The target was a copper-binding protein from Pseudomonadota.

Target sequence: MRLVHRGAFAVFTLCSLLATGAAAHHSTAEFDYSKQVTIKGKVKEVQWTNPHSYIQLLVDGEDGKQVQWSVEIGSPSININMGWKKNSVKPGDEVTMLLSPARSGKPYGTLRVLTFPDGRELKGVAAQVGARPAPGR

Starting minibinder sequence: NLKELKNEFFKVVMKKNKEGNIEIEELLQFVMDSPKITEEQLKELIKKFKEEGPKAGLEAMKEVMASQ

Here is the predicted structure of the unmutated complex.
Amino acid sequence: MRLVHRGAFAVFTLCSLLATGAAAHHSTAEFDYSKQVTIKGKVKEVQWTNPHSYIQLLVDGEDGKQVQWSVEIGSPSININMGWKKNSVKPGDEVTMLLSPARSGKPYGTLRVLTFPDGRELKGVAAQVGARPAPGR
Amino acid sequence: NLKELKNEFFKVVMKKNKEGNIEIEELLQFVMDSPKITEEQLKELIKKFKEEGPKAGLEAMKEVMASQ
């Protein structure tokens, strides 16, 4: 009776500790560059920070529920070299984003292309990673 | 000057990385943000990418980062 109890308890504790420790720290570094996903929504916030900047995008789901996506872009210096300014994207802007999603399945991604309603584009440093754009028409 | 060389380096690497190698993109960001990178290192990296291509440029970036 005691041996069975101790064995089962130890196995559950070890598995739980490993699962919780590994997932929390690397989600932004673990994008699936083999995938491209398009999302559309309203900018909630732009975080112009080091070592990466982020755009928080509010996206309406099919059921009317809103999902916040955290979309990584480069550092400020990288973004400026890609043609961005600090105020290129502002809270309230409506945008479409092509991104590579996190492997975790959470609403995280790394930006490839941001498109404004008038068709103007901003590219992230990851725009060409792992794939070539389809030929334009 | 260092800023102008970094801007040139960025443009060269982005142009040469058409195949979208993830290691090149990651090391590009590290080199651009490094406070220790020198003008001589940037000139050599630019030359490697322009003259020898993205594979040689990647290996040169790895050597520079290992020396820091």

All structures and outcomes described here were computed, and none was measured in an experiment.

The first variant combined p.Phe10Ala with p.Lys18Leu and underperformed in silico against the starting design, which remained the baseline. Phe10, in the binder's first helix, had rested against target Ile78, Asn81, Met82 and Val125, whereas the binder's loop residue Lys18 had only grazed target Gln128. The variant could not be placed reliably on the target. Removing a large ring from a mostly hydrophobic patch was the likelier cause, although the two swaps were not separated.

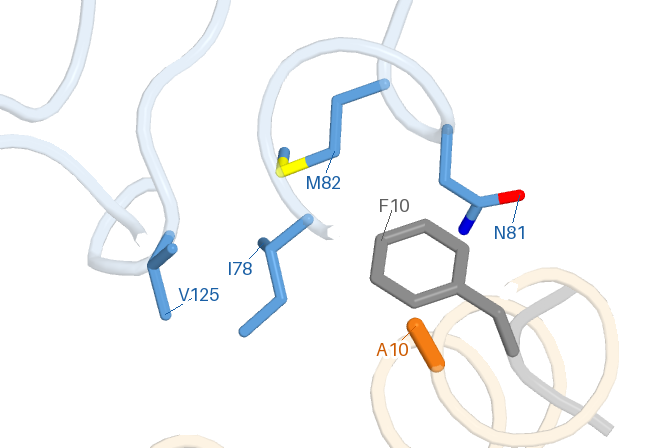
The p.Phe10Ala swap, with the old side chain in gray, the new one in orange, and target Ile78, Asn81, Met82 and Val125 in blue. Here and below, any dashes link polar atoms that lie close in one sampled model; the text goes by what most predictions agree on, which may be fewer bonds.

Pairing p.Phe10Ala with p.Asp33Val also weakened the modelled interaction. Asp33, in the binder's second helix, had formed hydrogen bonds with target Ser75 and Ser77, which a valine side chain cannot do. No dependable binding geometry emerged, and the loss of these bonds could not be distinguished from the loss of the ring.

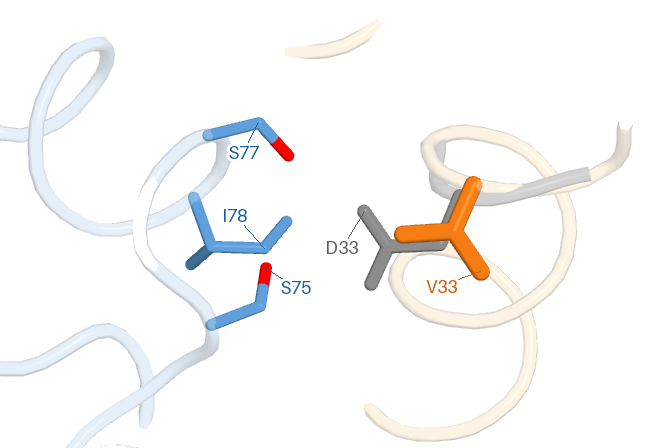
The p.Asp33Val swap, overlaid on the baseline pose beside target Ser75, Ser77 and Ile78.

On its own, p.Asp33Glu left predicted binding about the same and was not retained. The longer side chain kept the hydrogen bond to target Ser75 and lay against that residue, but lost the bond to Ser77. The position therefore seemed to tolerate a carboxylate of either length.

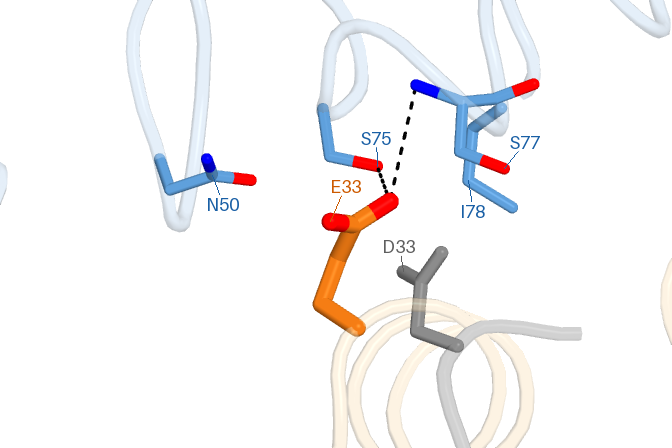
The p.Asp33Glu swap near target Asn50, Ser75, Ser77 and Ile78.

A variant carrying p.Glu19Asp and p.Gln29Glu was predicted to bind more tightly and became the baseline. In the binder's second helix, Glu29 preserved the contact that glutamine had made with target Ile78 and added a hydrogen bond to target His52. Binder residue 19, in the loop, stayed at the fringe of the interface. A carboxylate is a good acceptor for a histidine NH, making the new bond a plausible explanation, but neither swap was tested alone.

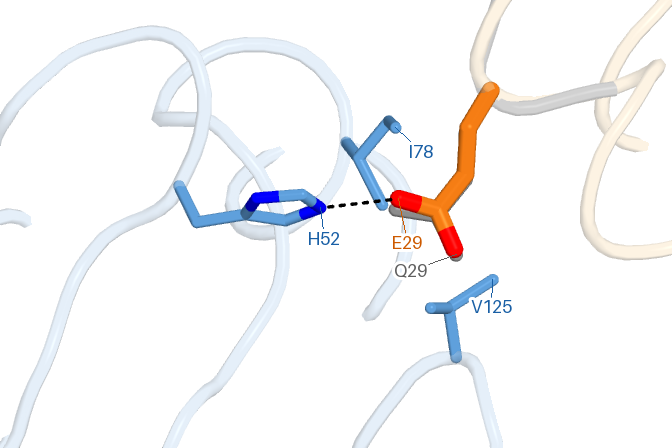
The p.Gln29Glu swap with target His52, Ile78 and Val125, the previous binder superimposed on the new pose.

With p.Phe30Tyr, the modelled interaction was essentially unchanged, and the baseline kept phenylalanine. Neither ring made a persistent contact with the target from this position in the second helix, so the added hydroxyl apparently had no partner to engage.

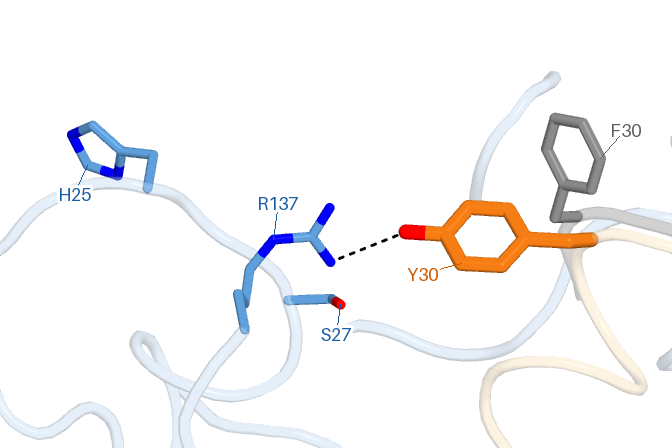
The p.Phe30Tyr swap, shown with target His25, Ser27 and Arg137.

The p.Phe10Thr variant was expected to be a much weaker binder. In the baseline, binder Phe10 lay against target Asn81, Met82 and Val125; with threonine, no trustworthy complex was obtained. A short, partly polar side chain probably could not cover the surface that the ring had buried.

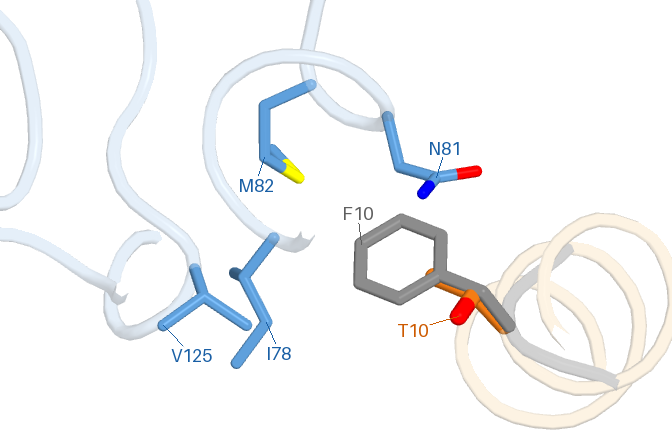
The p.Phe10Thr swap, placed on the baseline pose among target Ile78, Asn81, Met82 and Val125.

At the same position, p.Phe10Val underperformed in silico by a wide margin. Valine resembles threonine in shape but is nonpolar, and it too left the binder without a well-defined placement. This suggested that hydrophobicity alone was insufficient opposite target Met82 and Val125, and that size or shape also mattered.

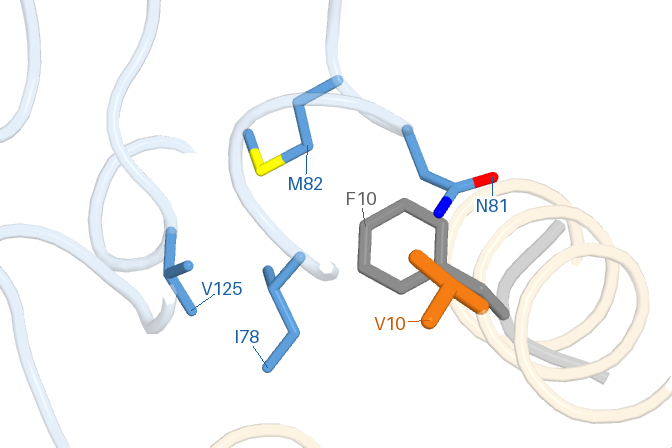
The p.Phe10Val swap facing target Ile78, Asn81, Met82 and Val125.

The p.Glu25Phe swap made the modelled interaction much stronger and was carried into the baseline. Glu25, in the binder's second helix, had held a charged side chain against target Val125 and Val129. Phenylalanine contacted both valines and also target Gln128, and its nonpolar ring was presumably a better match for this surface.

Other contacts shifted as well. Binder Leu28 now reached target Ile78, and binder Glu29 settled against target Ser75 and hydrogen-bonded to its backbone. Binder Met14 lost its packing against target Gln128, and the backbone hydrogen bond between binder Gly20 and target Gly130 disappeared, but the gains appeared to outweigh these losses.

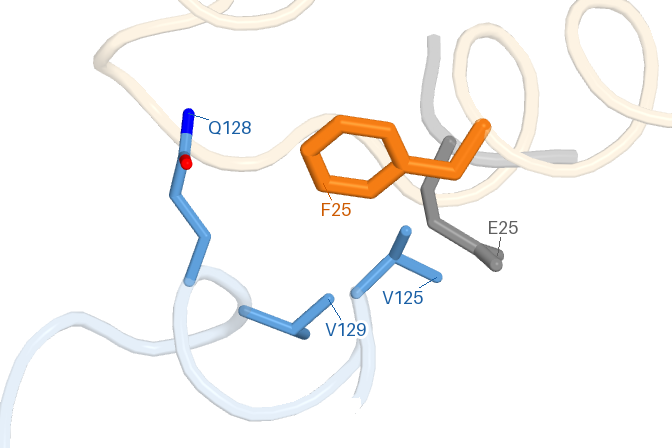
The p.Glu25Phe swap beside target Val125, Gln128 and Val129.

Against this new baseline, p.Phe10Asn was predicted to bind far more weakly. The binder's ring had been in contact with target Ile78, Asn81 and Met82, and the asparagine variant yielded no reliable arrangement of the two chains. A small amide is costly to strip of water and was probably a poor partner for the isoleucine and methionine.

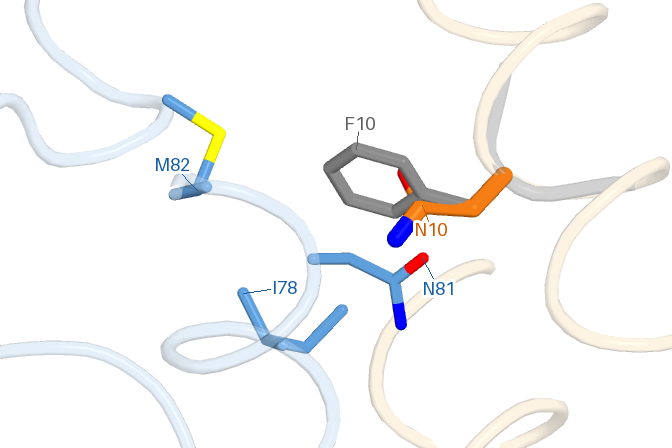
The p.Phe10Asn swap, overlaid on the baseline pose with target Ile78, Asn81 and Met82.

In the binder's loop, p.Gly20Val sharply weakened the modelled interaction. Valine pressed against target Gln128 and Val129, which glycine had only brushed. However, binder Met14 and Asn17 both lost their backbone hydrogen bonds to Gln128, and binder Glu29 lost its packing against target Ser75. Glycine allows backbone conformations that a branched residue disfavors, so valine may have gained its contacts at the price of distorting the loop.

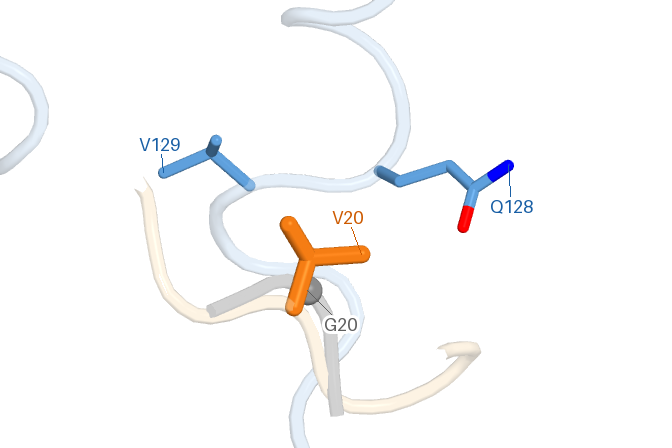
The p.Gly20Val swap next to target Gln128 and Val129.

Together, p.Phe10Tyr and p.Asp33Glu greatly underperformed the baseline in silico. The predicted complex was too uncertain to show what became of the ring's contacts or of the hydrogen bonds to target Ser75 and Ser77. Because p.Asp33Glu alone had been neutral in an earlier baseline, tyrosine was the more likely cause, perhaps because its hydroxyl could not be accommodated near target Ile78 and Met82.

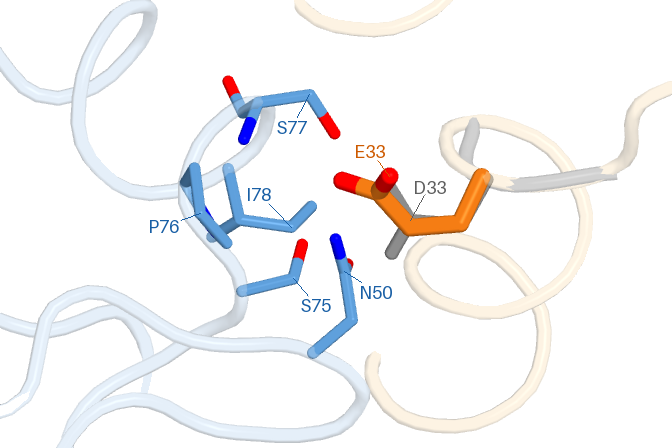
The p.Asp33Glu swap, placed on the baseline pose near target Asn50, Ser75, Pro76, Ser77 and Ile78.

The loop variant p.Asn17Ser was expected to be a weaker binder. Asn17 had made a backbone hydrogen bond to target Gln128, whereas serine scarcely reached that residue. Binder Asp19 and Gly20 formed new backbone bonds to Gln128, and binder Met14 exchanged packing against target Val125 for packing against Gln128. The loop thus seemed to settle into a different, less favorable arrangement.

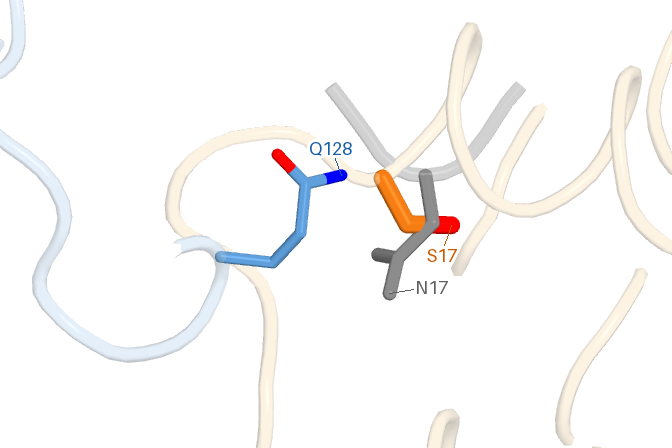
The p.Asn17Ser swap alongside target Gln128.

Predicted binding also weakened with p.Asp19Tyr. The binder's aspartate had only skimmed target Gln128, while tyrosine extended to target Ala131, Arg132 and Pro133. These added contacts did not explain the decline, but they showed that touching more of the target did not guarantee a better prediction.

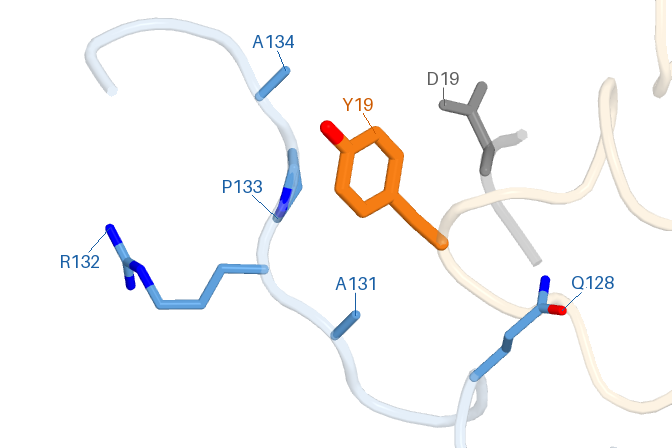
The p.Asp19Tyr swap with target Gln128, Ala131, Arg132, Pro133 and Ala134.

The p.Asp19His variant performed on a par with the baseline in silico, and aspartate was kept. Histidine made only glancing contact with target Gln128 and Gly130, much as aspartate had with Gln128. A negative charge therefore appeared unnecessary at this loop position.

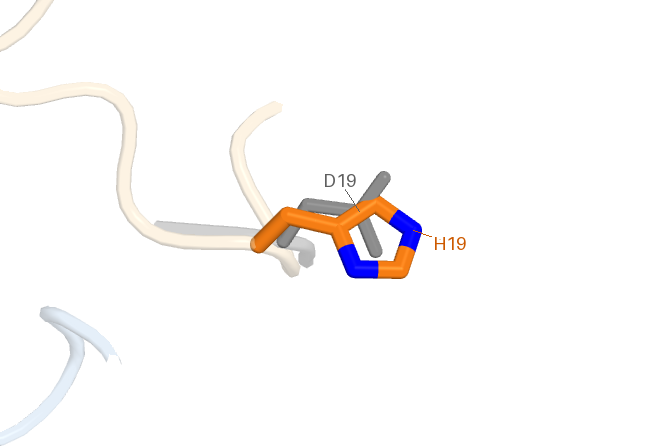
The p.Asp19His swap, with no target residue near enough to be drawn.

Combining p.Ile22Glu with p.Glu29Gln gave a variant predicted to bind much more weakly. Ile22, in the binder's second helix, had nestled against target Tyr33 and Val129, while binder Glu29 had hydrogen-bonded to target His52 and the Ser75 backbone. No credible placement was found after the swaps. One put a charge at a hydrophobic contact and the other reversed a retained change, so either or both could have been responsible.

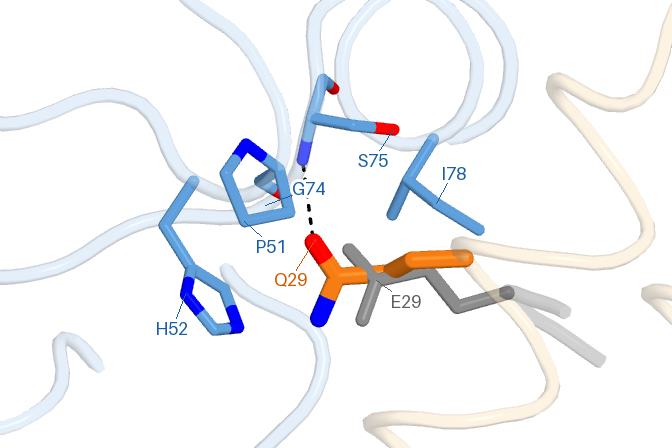
The p.Glu29Gln swap among target Pro51, His52, Gly74, Ser75 and Ile78.

With p.Phe10Leu, the modelled interaction became far weaker. Although leucine is fairly large and hydrophobic, the binder again lacked a dependable position on the target. Taken with the other replacements of Phe10, this suggested that target Ile78, Asn81 and Met82 favored a flat aromatic ring with no polar substituent.

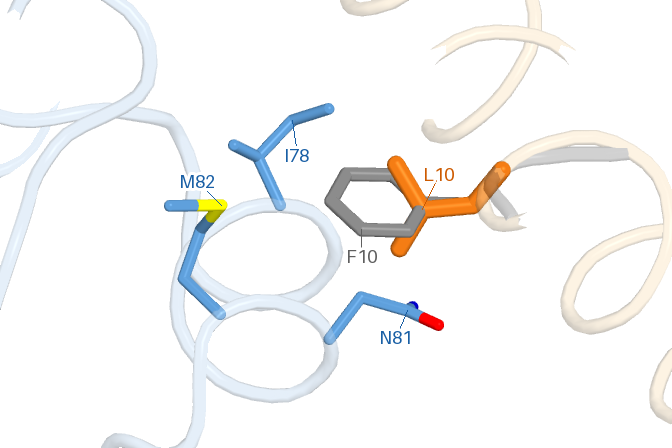
The p.Phe10Leu swap, superimposed on the baseline pose beside target Ile78, Asn81 and Met82.

The p.Glu29Tyr variant underperformed heavily in silico. Tyrosine lay against target His52, Gly74 and Ile78 but reproduced neither of glutamate's hydrogen bonds, to His52 and to the Ser75 backbone. Binder Met14 also lost contact with target Val125. Aromatic bulk, which had suited binder position 25, seemed a poor substitute for a compact acceptor in this more polar region.

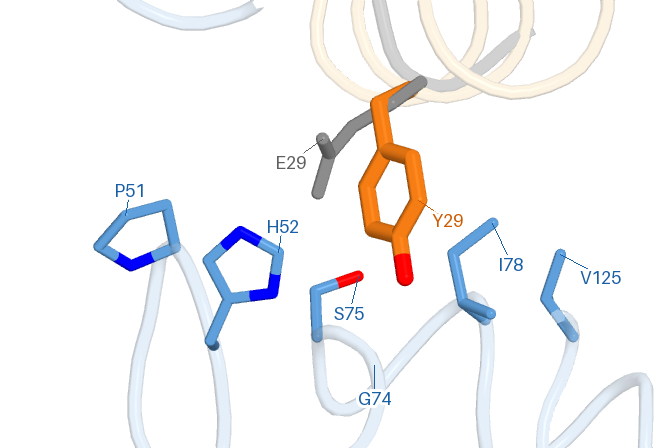
The p.Glu29Tyr swap with target His52, Gly74, Ser75 and Ile78, the previous binder overlaid on the new pose.

A much weaker binder was also expected from p.Met14Asn. In the binder's first helix, Met14 had spanned target Met82 and Val125 and made a backbone hydrogen bond to target Gln128. The asparagine variant could not be positioned with confidence. Its shorter, polar side chain probably gave up the hydrophobic contacts, which may also have helped hold the backbone in place.

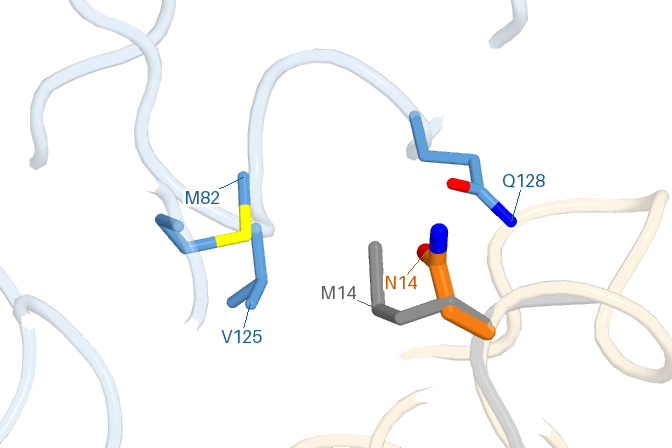
The p.Met14Asn swap, set on the baseline pose with target Met82, Val125 and Gln128.

The p.Asn7Thr variant outperformed the baseline in silico and replaced it. At this position in the binder's first helix, asparagine and threonine alike made only marginal contact with target Asn81, so the contacts offered no explanation for the gain.

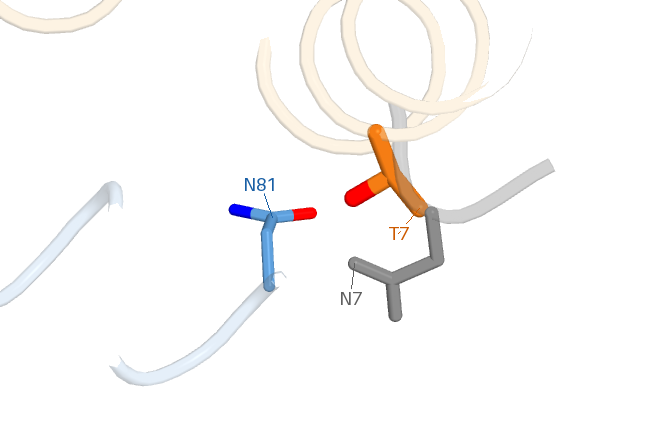
The p.Asn7Thr swap near target Asn81.

The best design overall carried p.Asn7Thr, p.Glu19Asp, p.Glu25Phe and p.Gln29Glu. It was predicted to bind far more tightly than the starting design, and its interface was modelled with confidence.

Final sequence: NLKELKTEFFKVVMKKNKDGNIEIFELLEFVMDSPKITEEQLKELIKKFKEEGPKAGLEAMKEVMASQ

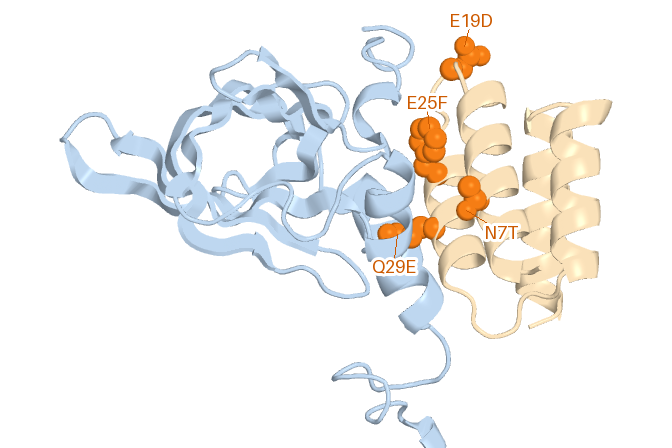
The whole final complex, with the target in pale blue, the binder in pale orange and the side chains that differ from the start as orange spheres.

For this target, the predictions favored a hydrophobic face spread over two binder helices. In the first, Phe10 met target Ile78, Asn81 and Met82, and Met14 covered target Met82 and Val125. In the second, Phe25 lay against target Val125, Gln128 and Val129 and gave the largest predicted gain. Binder Ile22 contacted target Thr28, Tyr33 and Val129, and binder Leu28 and Met32 contacted target Ile78, although none of these binder positions was varied alone.

Beside this face, the predictions favored well-placed hydrogen bonds: glutamate at binder position 29 for target His52 and the Ser75 backbone, and an acidic residue at position 33 for Ser75. In the binder's loop, they favored keeping Asn17 and Gly20, which appeared to support backbone bonding to target Gln128. Threonine was preferred to asparagine at binder position 7 for no evident reason, while histidine at 19 and tyrosine at 30 made little difference. The changes to avoid in the binder, according to the predictions, were replacing Phe10 even with leucine or tyrosine, putting a short polar side chain at 14 or an acidic one at 25, shortening Asn17 to serine, and adding bulk as valine at 20 or tyrosine at 19 or 29.